# Reshaping a minibinder for ribosomal protein S19e

A phenylalanine juts from a helix near the N-terminus of archaeal 30S ribosomal protein S19e, the target of this 90-residue minibinder. All structures and binding effects described here come from a prediction model, not from experiments.

Target: MHNWSKYNDGEFMKKSKTIIKAELLKKLRRRGNWGNSHTAFDDLPRGFPKDLRGSVKEIADELAKEGLLLDKPTGYGRHVSLNPQRKAEIDRIIEEALD

Starting binder: MIKKYRVKVYDKKTGELLADADVEVNDEDDDDDDDDDLEMEPVYVSKSPFVKPLLASSFFKWLIKLLIRDGKKNSLNFPDITIKVYKQKQ

Predicted starting complex, target first:
């Protein structure tokens, strides 16, 4: 009997996080949210499973810290956009996530 | 419109079939963000304590929809399992 717990190990969660990151970037790319074309941070979880929506916001924060998202505080709340200077890396993450 | 798929999950190292399920997806574009447009009926589920909760999760259903919507691939590789989706006749 092989190690059944390996399916609950961090390796599965790491790939899962990569897929969520890619889908978040893909959503923004599909909507054209680059640079000054920003969108509300609070809208980012839409389209993701409800039990993952806290994780989506946490992952969006990570992407902003990595410089892949630009953080745009506004008078109507926090907004974000894709960093056009990192387009090649963003495209690569999106294209490789489901490999 | 209801589209039908078969989903299979394999142990990547051994090739063992871990799960086999019929899947129906309502591709009616009602913008239902609540993700209740996918129904899954398991045909076989391994006794692994991981597999049954995985199949029941909203995350897994979301993954299946992603793979279907991508259309370019019919499999998704995790380090320990492979998920495969097959289109069925309507």
């Amino acid at each position: 009997m092989h190690n059944w717990s390996k399916y609950n190990d961090g390796e599965f969660m790491k790939k899962s996080k990569t897929i969520i990151k890619a889908e978040l970037l893909k959503k923004l790319r599909r909507r054209g949210n680059w640079g000054n074309s920003h969108t509300a941070f609070d809208d980012l979880p839409r389209g993701f499973p409800k039990d993952l929506r806290g994780s989506v916001k946490e992952i969006a924060d990570e992407l902003a810290k990595e410089g892949l998202l630009l953080d745009k505080p506004t008078g109507y709340g926090r907004h974000v956009s894709l960093n056009p200077q990192r387009k090649a890396e963003i495209d690569r993450i999106i294209e490789e996530a489901l490999d | 419109m209801i589209k039908k798929y078969r989903v299979k999950v394999y142990d990547k190292k051994t090739g063992e079939l871990l799960a086999d399920a019929d899947v129906e997806v309502n591709d009616e574009d009602d913008d239902d963000d609540d993700d209740d447009d996918l129904e899954m009926e398991p045909v076989y589920v391994s006794k692994s304590p991981f597999v049954k909760p995985l199949l029941a999760s909203s995350f897994f259903k979301w993954l299946i929809k992603l793979l279907i919507r991508d259309g370019k691939k019919n499999s998704l590789n995790f380090p320990d399992i492979t998920i495969k989706v097959y289109k069925q006749k309507q």

That phenylalanine, target F12, lies against binder F50, F59 and F78. Each variant is built on and compared with the reference, the best design so far, initially the starting binder. Swaps are always in the binder, and the residues they contact belong to the target.

## F50M + L63N

F50, in the binder's first helix, rests on target Y7 and F12, while L63, in the second, meets I19. The variant is expected to be a much weaker binder. M50 only grazes Y7 and N63 only grazes I19, so lost hydrophobic packing is the likely cause.

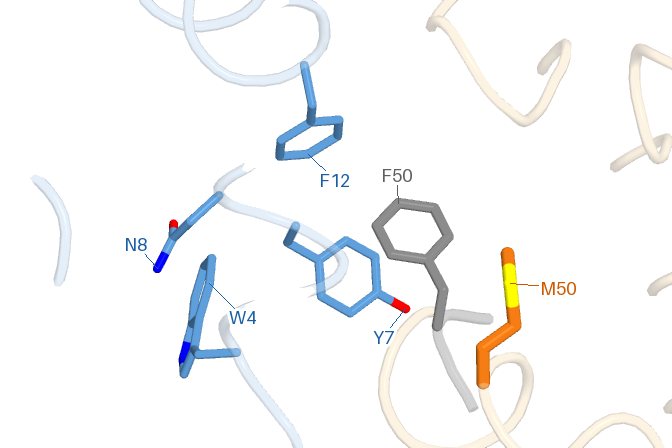
F50M near target Y7 and F12, with the old side chain gray, the new one orange and target residues blue. Throughout, dashed lines are the polar contacts of just the one model drawn; some don't hold up in repeat predictions, and the text doesn't count them.

## L54I + P79E + D80T + I81L

Helical L54 and strand residue I81 brush target F12; loop residues P79 and D80 lie against E11 and Y7, respectively. The modelled interface deteriorates. I54 and L81 now face W4, and T80 leaves Y7. E79 brings negative charge beside target D9 and E11, suggesting repulsion.

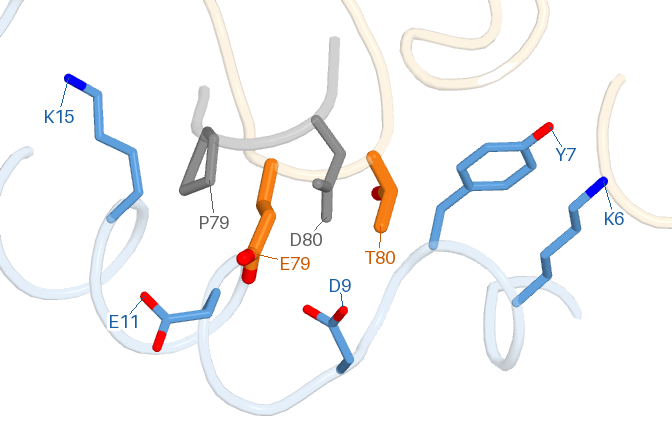
P79E and D80T near target Y7, D9 and E11.

## F50M + L63A + D70Q + P79W

F50 covers target Y7 and F12, L63 meets I19, helical D70 touches L98, and P79 touches E11. This combination badly underperforms in silico. Q70 keeps L98 and W79 adds Y7 and F12, but M50 loses F12 and A63 loses I19. Those losses probably outweigh the gains.

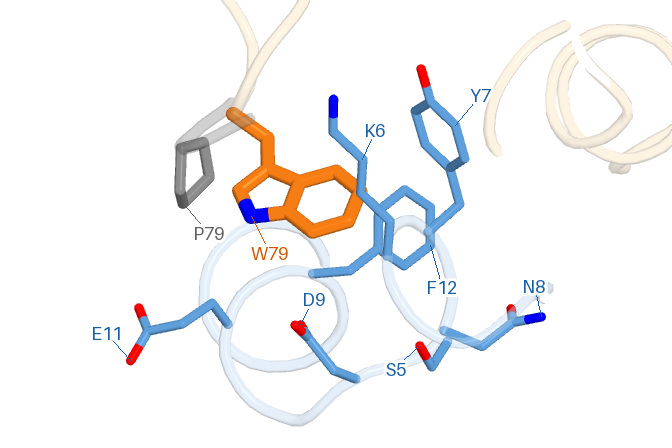
P79W near target Y7, E11 and F12.

## N77E + D80H

Strand residue N77 skims target K15 and D99, and D80 leans on Y7. Predicted binding is about unchanged, so the reference stays. E77 still skims K15, while H80 keeps Y7 and hydrogen-bonds to D9 and the K6 backbone. Extra hydrogen bonds may earn little when they must compete with water.

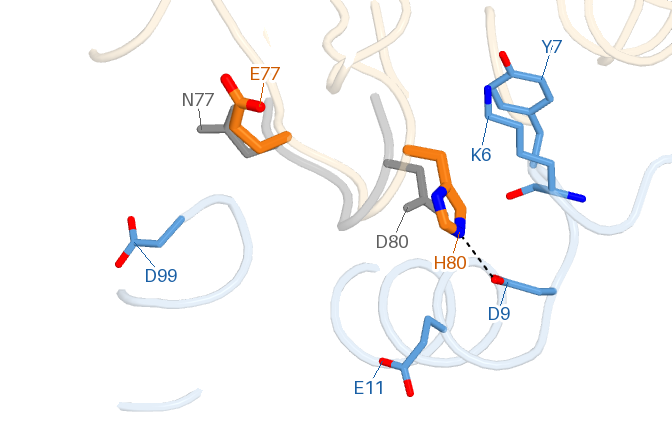
D80H and N77E near target K6, Y7, D9 and D99.

## D35W + S48W + D70F + F78S

Among the loop residues, D35 brushes target P49 and K50, S48 has no steady partner, and F78 covers F12, K15 and S16. D70 touches L98. By the model, the variant is far less likely to bind. W35 settles on G47, F48 and P49, and W48 on W4, but F70 and S78 make only glancing contacts. Added bulk elsewhere apparently cannot repay these losses.

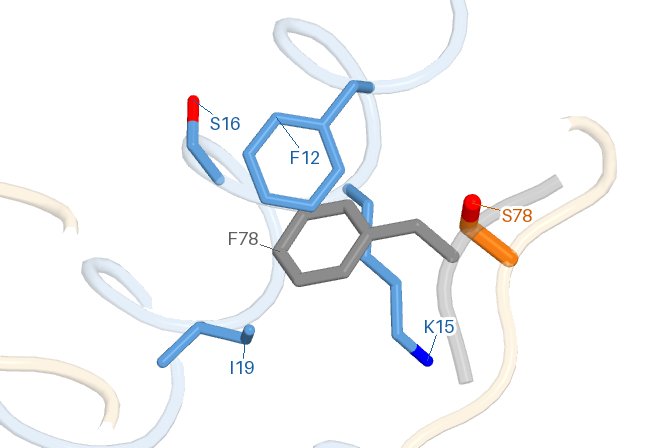
F78S near target F12, K15, S16 and I19.

## W62F + I81Y

W62, in the second helix, spans target I19, I20, E23, F48 and P49, while I81 grazes F12. The result is a poorer predicted binder. Y81 packs against F12, but F62 no longer reaches I19 or I20, suggesting that this hollow needs the larger ring system.

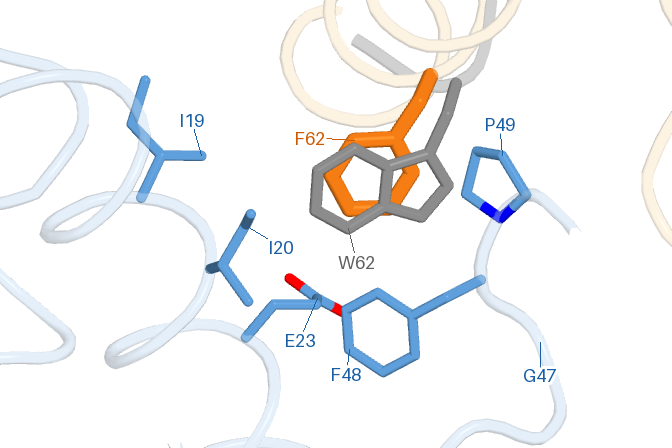
W62F near target I19, I20, E23, F48 and P49.

## L54Q + I81T

Both old side chains lightly touch target F12. The variant performs about like the reference in silico and is not kept. Q54 has no steady partner and T81 just brushes Y7, so the original contacts probably contribute little here.

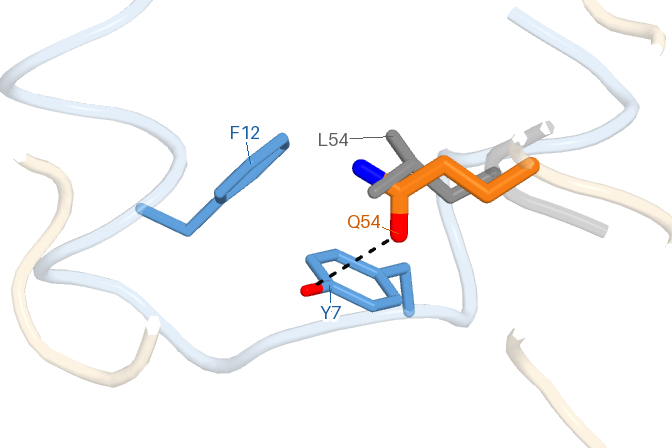
L54Q near target Y7 and F12.

## W62V + D80W

W62 bridges the target's I19 helix and F48 loop, and D80 leans on Y7. The modelled interface deteriorates sharply. V62 retains only E23 and P49, the binder shifts, and its L76 leaves I19. Although W80 covers W4, Y7 and F12, the underfilled hollow is a plausible cause.

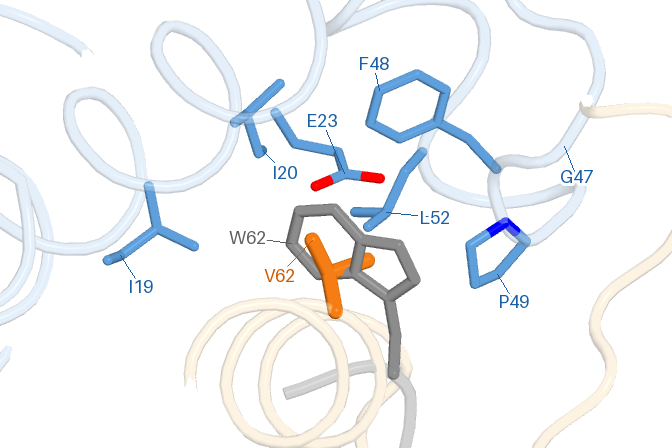
W62V near target I19, I20, E23, F48 and P49.

## F78Y + P79H

F78 sits on target F12, K15 and S16, with P79 on E11. A much weaker binder is expected. Y78 loses S16, H79 turns to Y7 and F12, and the binder repositions. The added hydroxyl may fit poorly, or the loop may miss proline's rigidity.

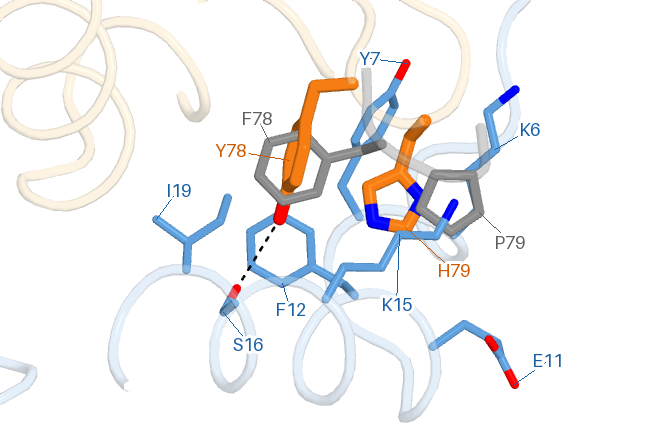
F78Y and P79H near target Y7, E11, F12, K15 and S16.

## F50L + F78W

Both phenylalanines touch target F12, with F50 also on Y7 and F78 on K15 and S16. The pair underperforms in silico. W78 keeps those partners and adds I19, which binder L76 gives up. L50 abandons Y7 and F12 for W4, perhaps the costlier change.

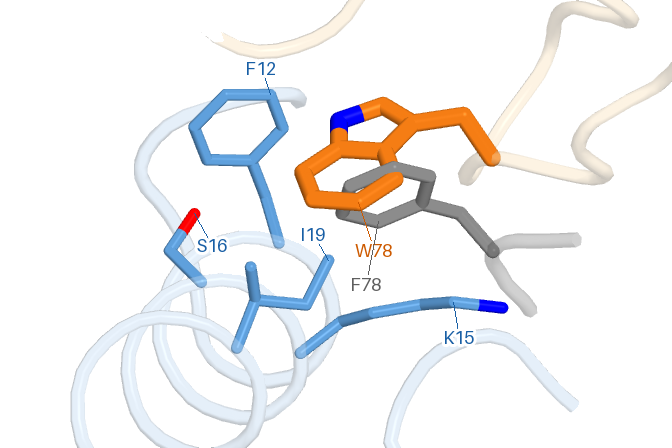
F78W near target F12, K15, S16 and I19.

## F59L + K73R

F59, in the second helix, meets target F12, S16 and L52. Loop residue K73 touches L98 and forms a salt bridge with D99. This is a better predicted binder and becomes the reference.

L59 keeps the old contacts and adds M13, while R73 adds a hydrogen bond to the L98 backbone. Binder L54 and L63 now pack on F12, and the N77 backbone hydrogen-bonds to K15, though L76 leaves I19. Leucine may allow closer seating, and arginine offers more hydrogen-bond donors; their contributions cannot be separated.

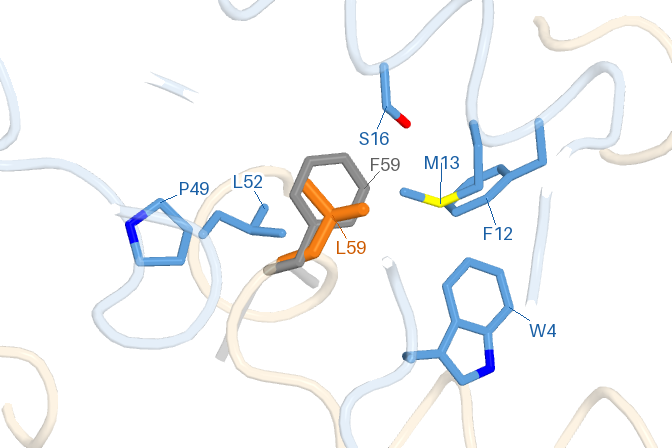
F59L near target F12, M13, S16 and L52.

## D35R + L59M + L66I + L76K

D35 grazes target K50, L59 contacts F12, M13, S16 and L52, helical L66 meets E23, and strand residue L76 meets L98. The model rates binding as far less likely. I66 adds L98, but M59 loses S16, R35 and K76 find no steady partners, and the binder shifts. Replacing a packed leucine with charged lysine may be part of the cost.

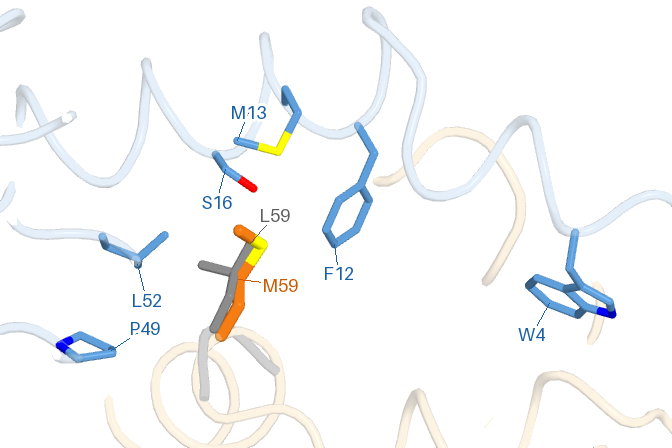
L59M near target F12, M13, S16 and L52.

## P53E + L54P + R73L + F78H

Helical P53 has no steady partner, L54 touches target F12, R73 holds L98 and D99, and F78 now covers F12, K15 and I19. The variant is a far poorer predicted binder. The model cannot place it reliably, so contacts offer no explanation. In principle, leucine forfeits the salt bridge and a relocated proline could distort the helix.

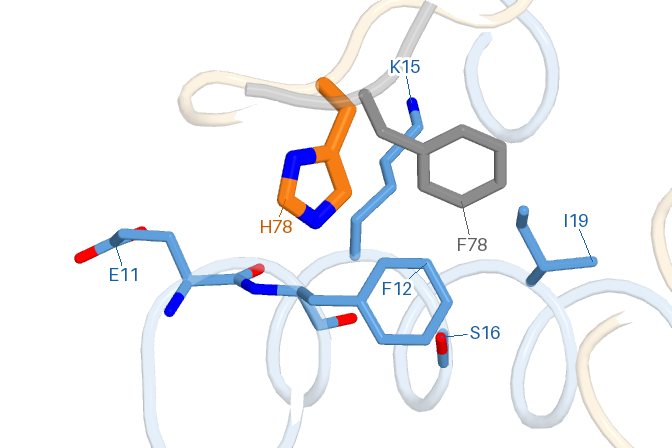
F78H near target F12, K15 and I19.

## S58H + F78L

Helical S58 rests on target P49, and F78 on F12, K15 and I19. The modelled interface deteriorates greatly. H58 adds D51, but L78 loses I19, binder L63 and I81 leave F12, and N77 loses its hydrogen bond. Either swap could be unsettling the surrounding packing.

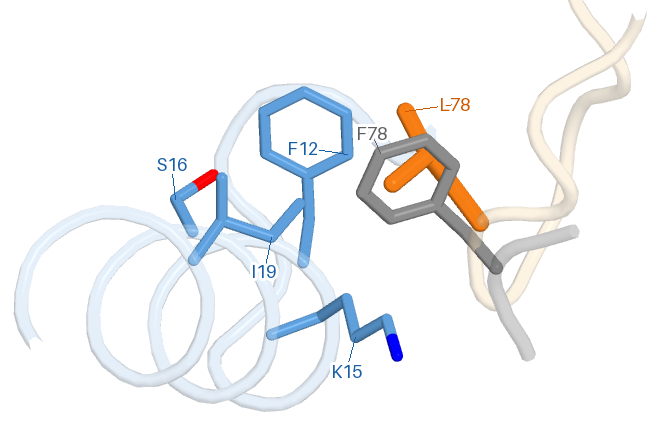
F78L near target F12, K15 and I19.

## V23A + D34P + S48N + P53R

None of these, V23 in a strand, D34 and S48 in loops or P53 in the first helix, steadily touches the target. The variant outperforms the reference in silico and replaces it.

R53 forms a salt bridge with target D9, N48 packs on Y7, P34 skims G47 and F48, and A23 makes no steady contact. Binder D11 also engages K6 and Y7. New contacts at the rim, with the core intact, probably explain the gain, though no swap is isolated.

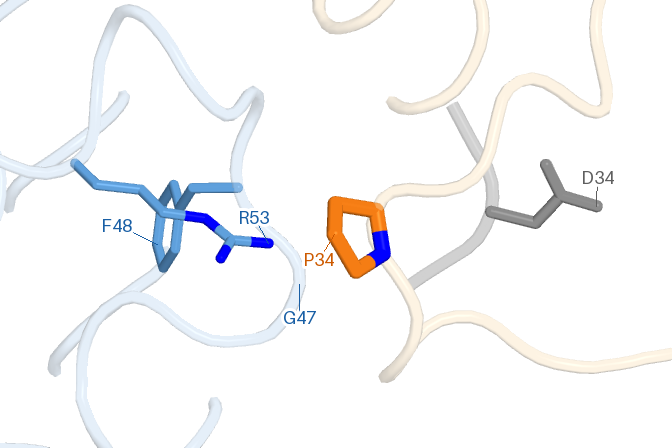
D34P near target G47 and F48.

## N77E + D80G

The N77 backbone hydrogen-bonds to target K15, while D80 touches Y7 and hydrogen-bonds to the N8 backbone. The variant is expected to bind more weakly. E77 preserves its bond, but G80 loses N8 and barely reaches Y7. Since N77E appeared earlier in a neutral variant, glycine is the likelier cause.

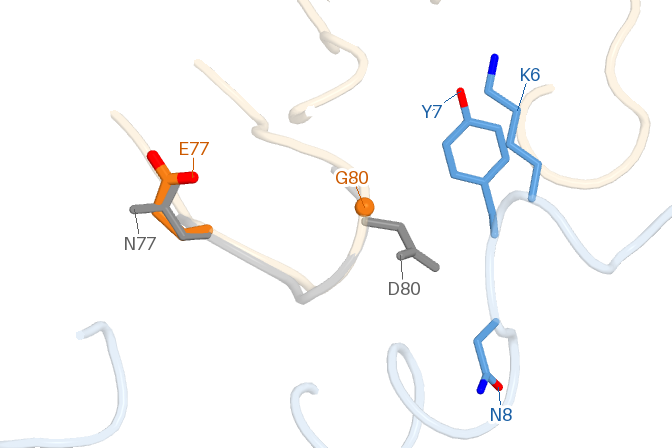
D80G and N77E near target K6, Y7 and N8.

## What this target wants

The best design carries V23A + D34P + S48N + P53R + F59L + K73R. It is a far better predicted binder than the start, with a confidently modelled interface.

Final binder: MIKKYRVKVYDKKTGELLADADAEVNDEDDDDDPDDDLEMEPVYVSKNPFVKRLLASSLFKWLIKLLIRDGKRNSLNFPDITIKVYKQKQ

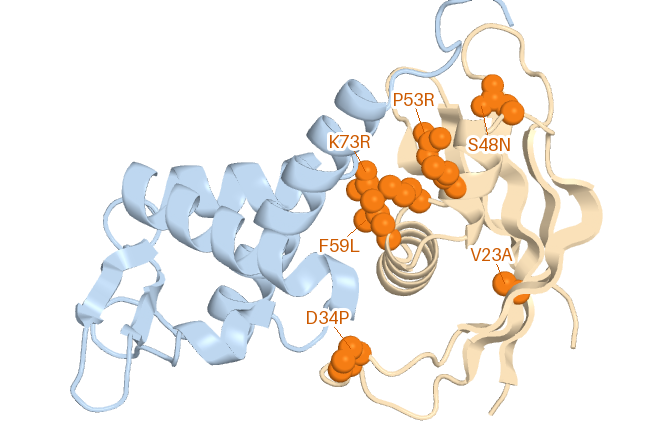
The final complex, with the target pale blue, the binder pale orange and side chains changed from the start as orange spheres.

The predictions favor a hydrophobic core around target F12 and I19: phenylalanine at binder positions 50 and 78, leucine at 59 and 63, and tryptophan at 62, reaching across to target F48 and P49. Around it, they favor arginines at binder 53 and 73, facing target D9 and D99, and side chains at 48 and 80 that rest on target Y7. Binder L76 and P79 are worth keeping, while 54 and 81 tolerated polar swaps in the starting design.

The predictions argue against shrinking binder W62 or L63, replacing F50 or F78, putting glycine at 80, or placing an acid at 79 beside target D9 and E11. Because the swaps came in groups, these preferences remain inferences. Extra contacts from bulky side chains did not rescue variants that gave up core packing.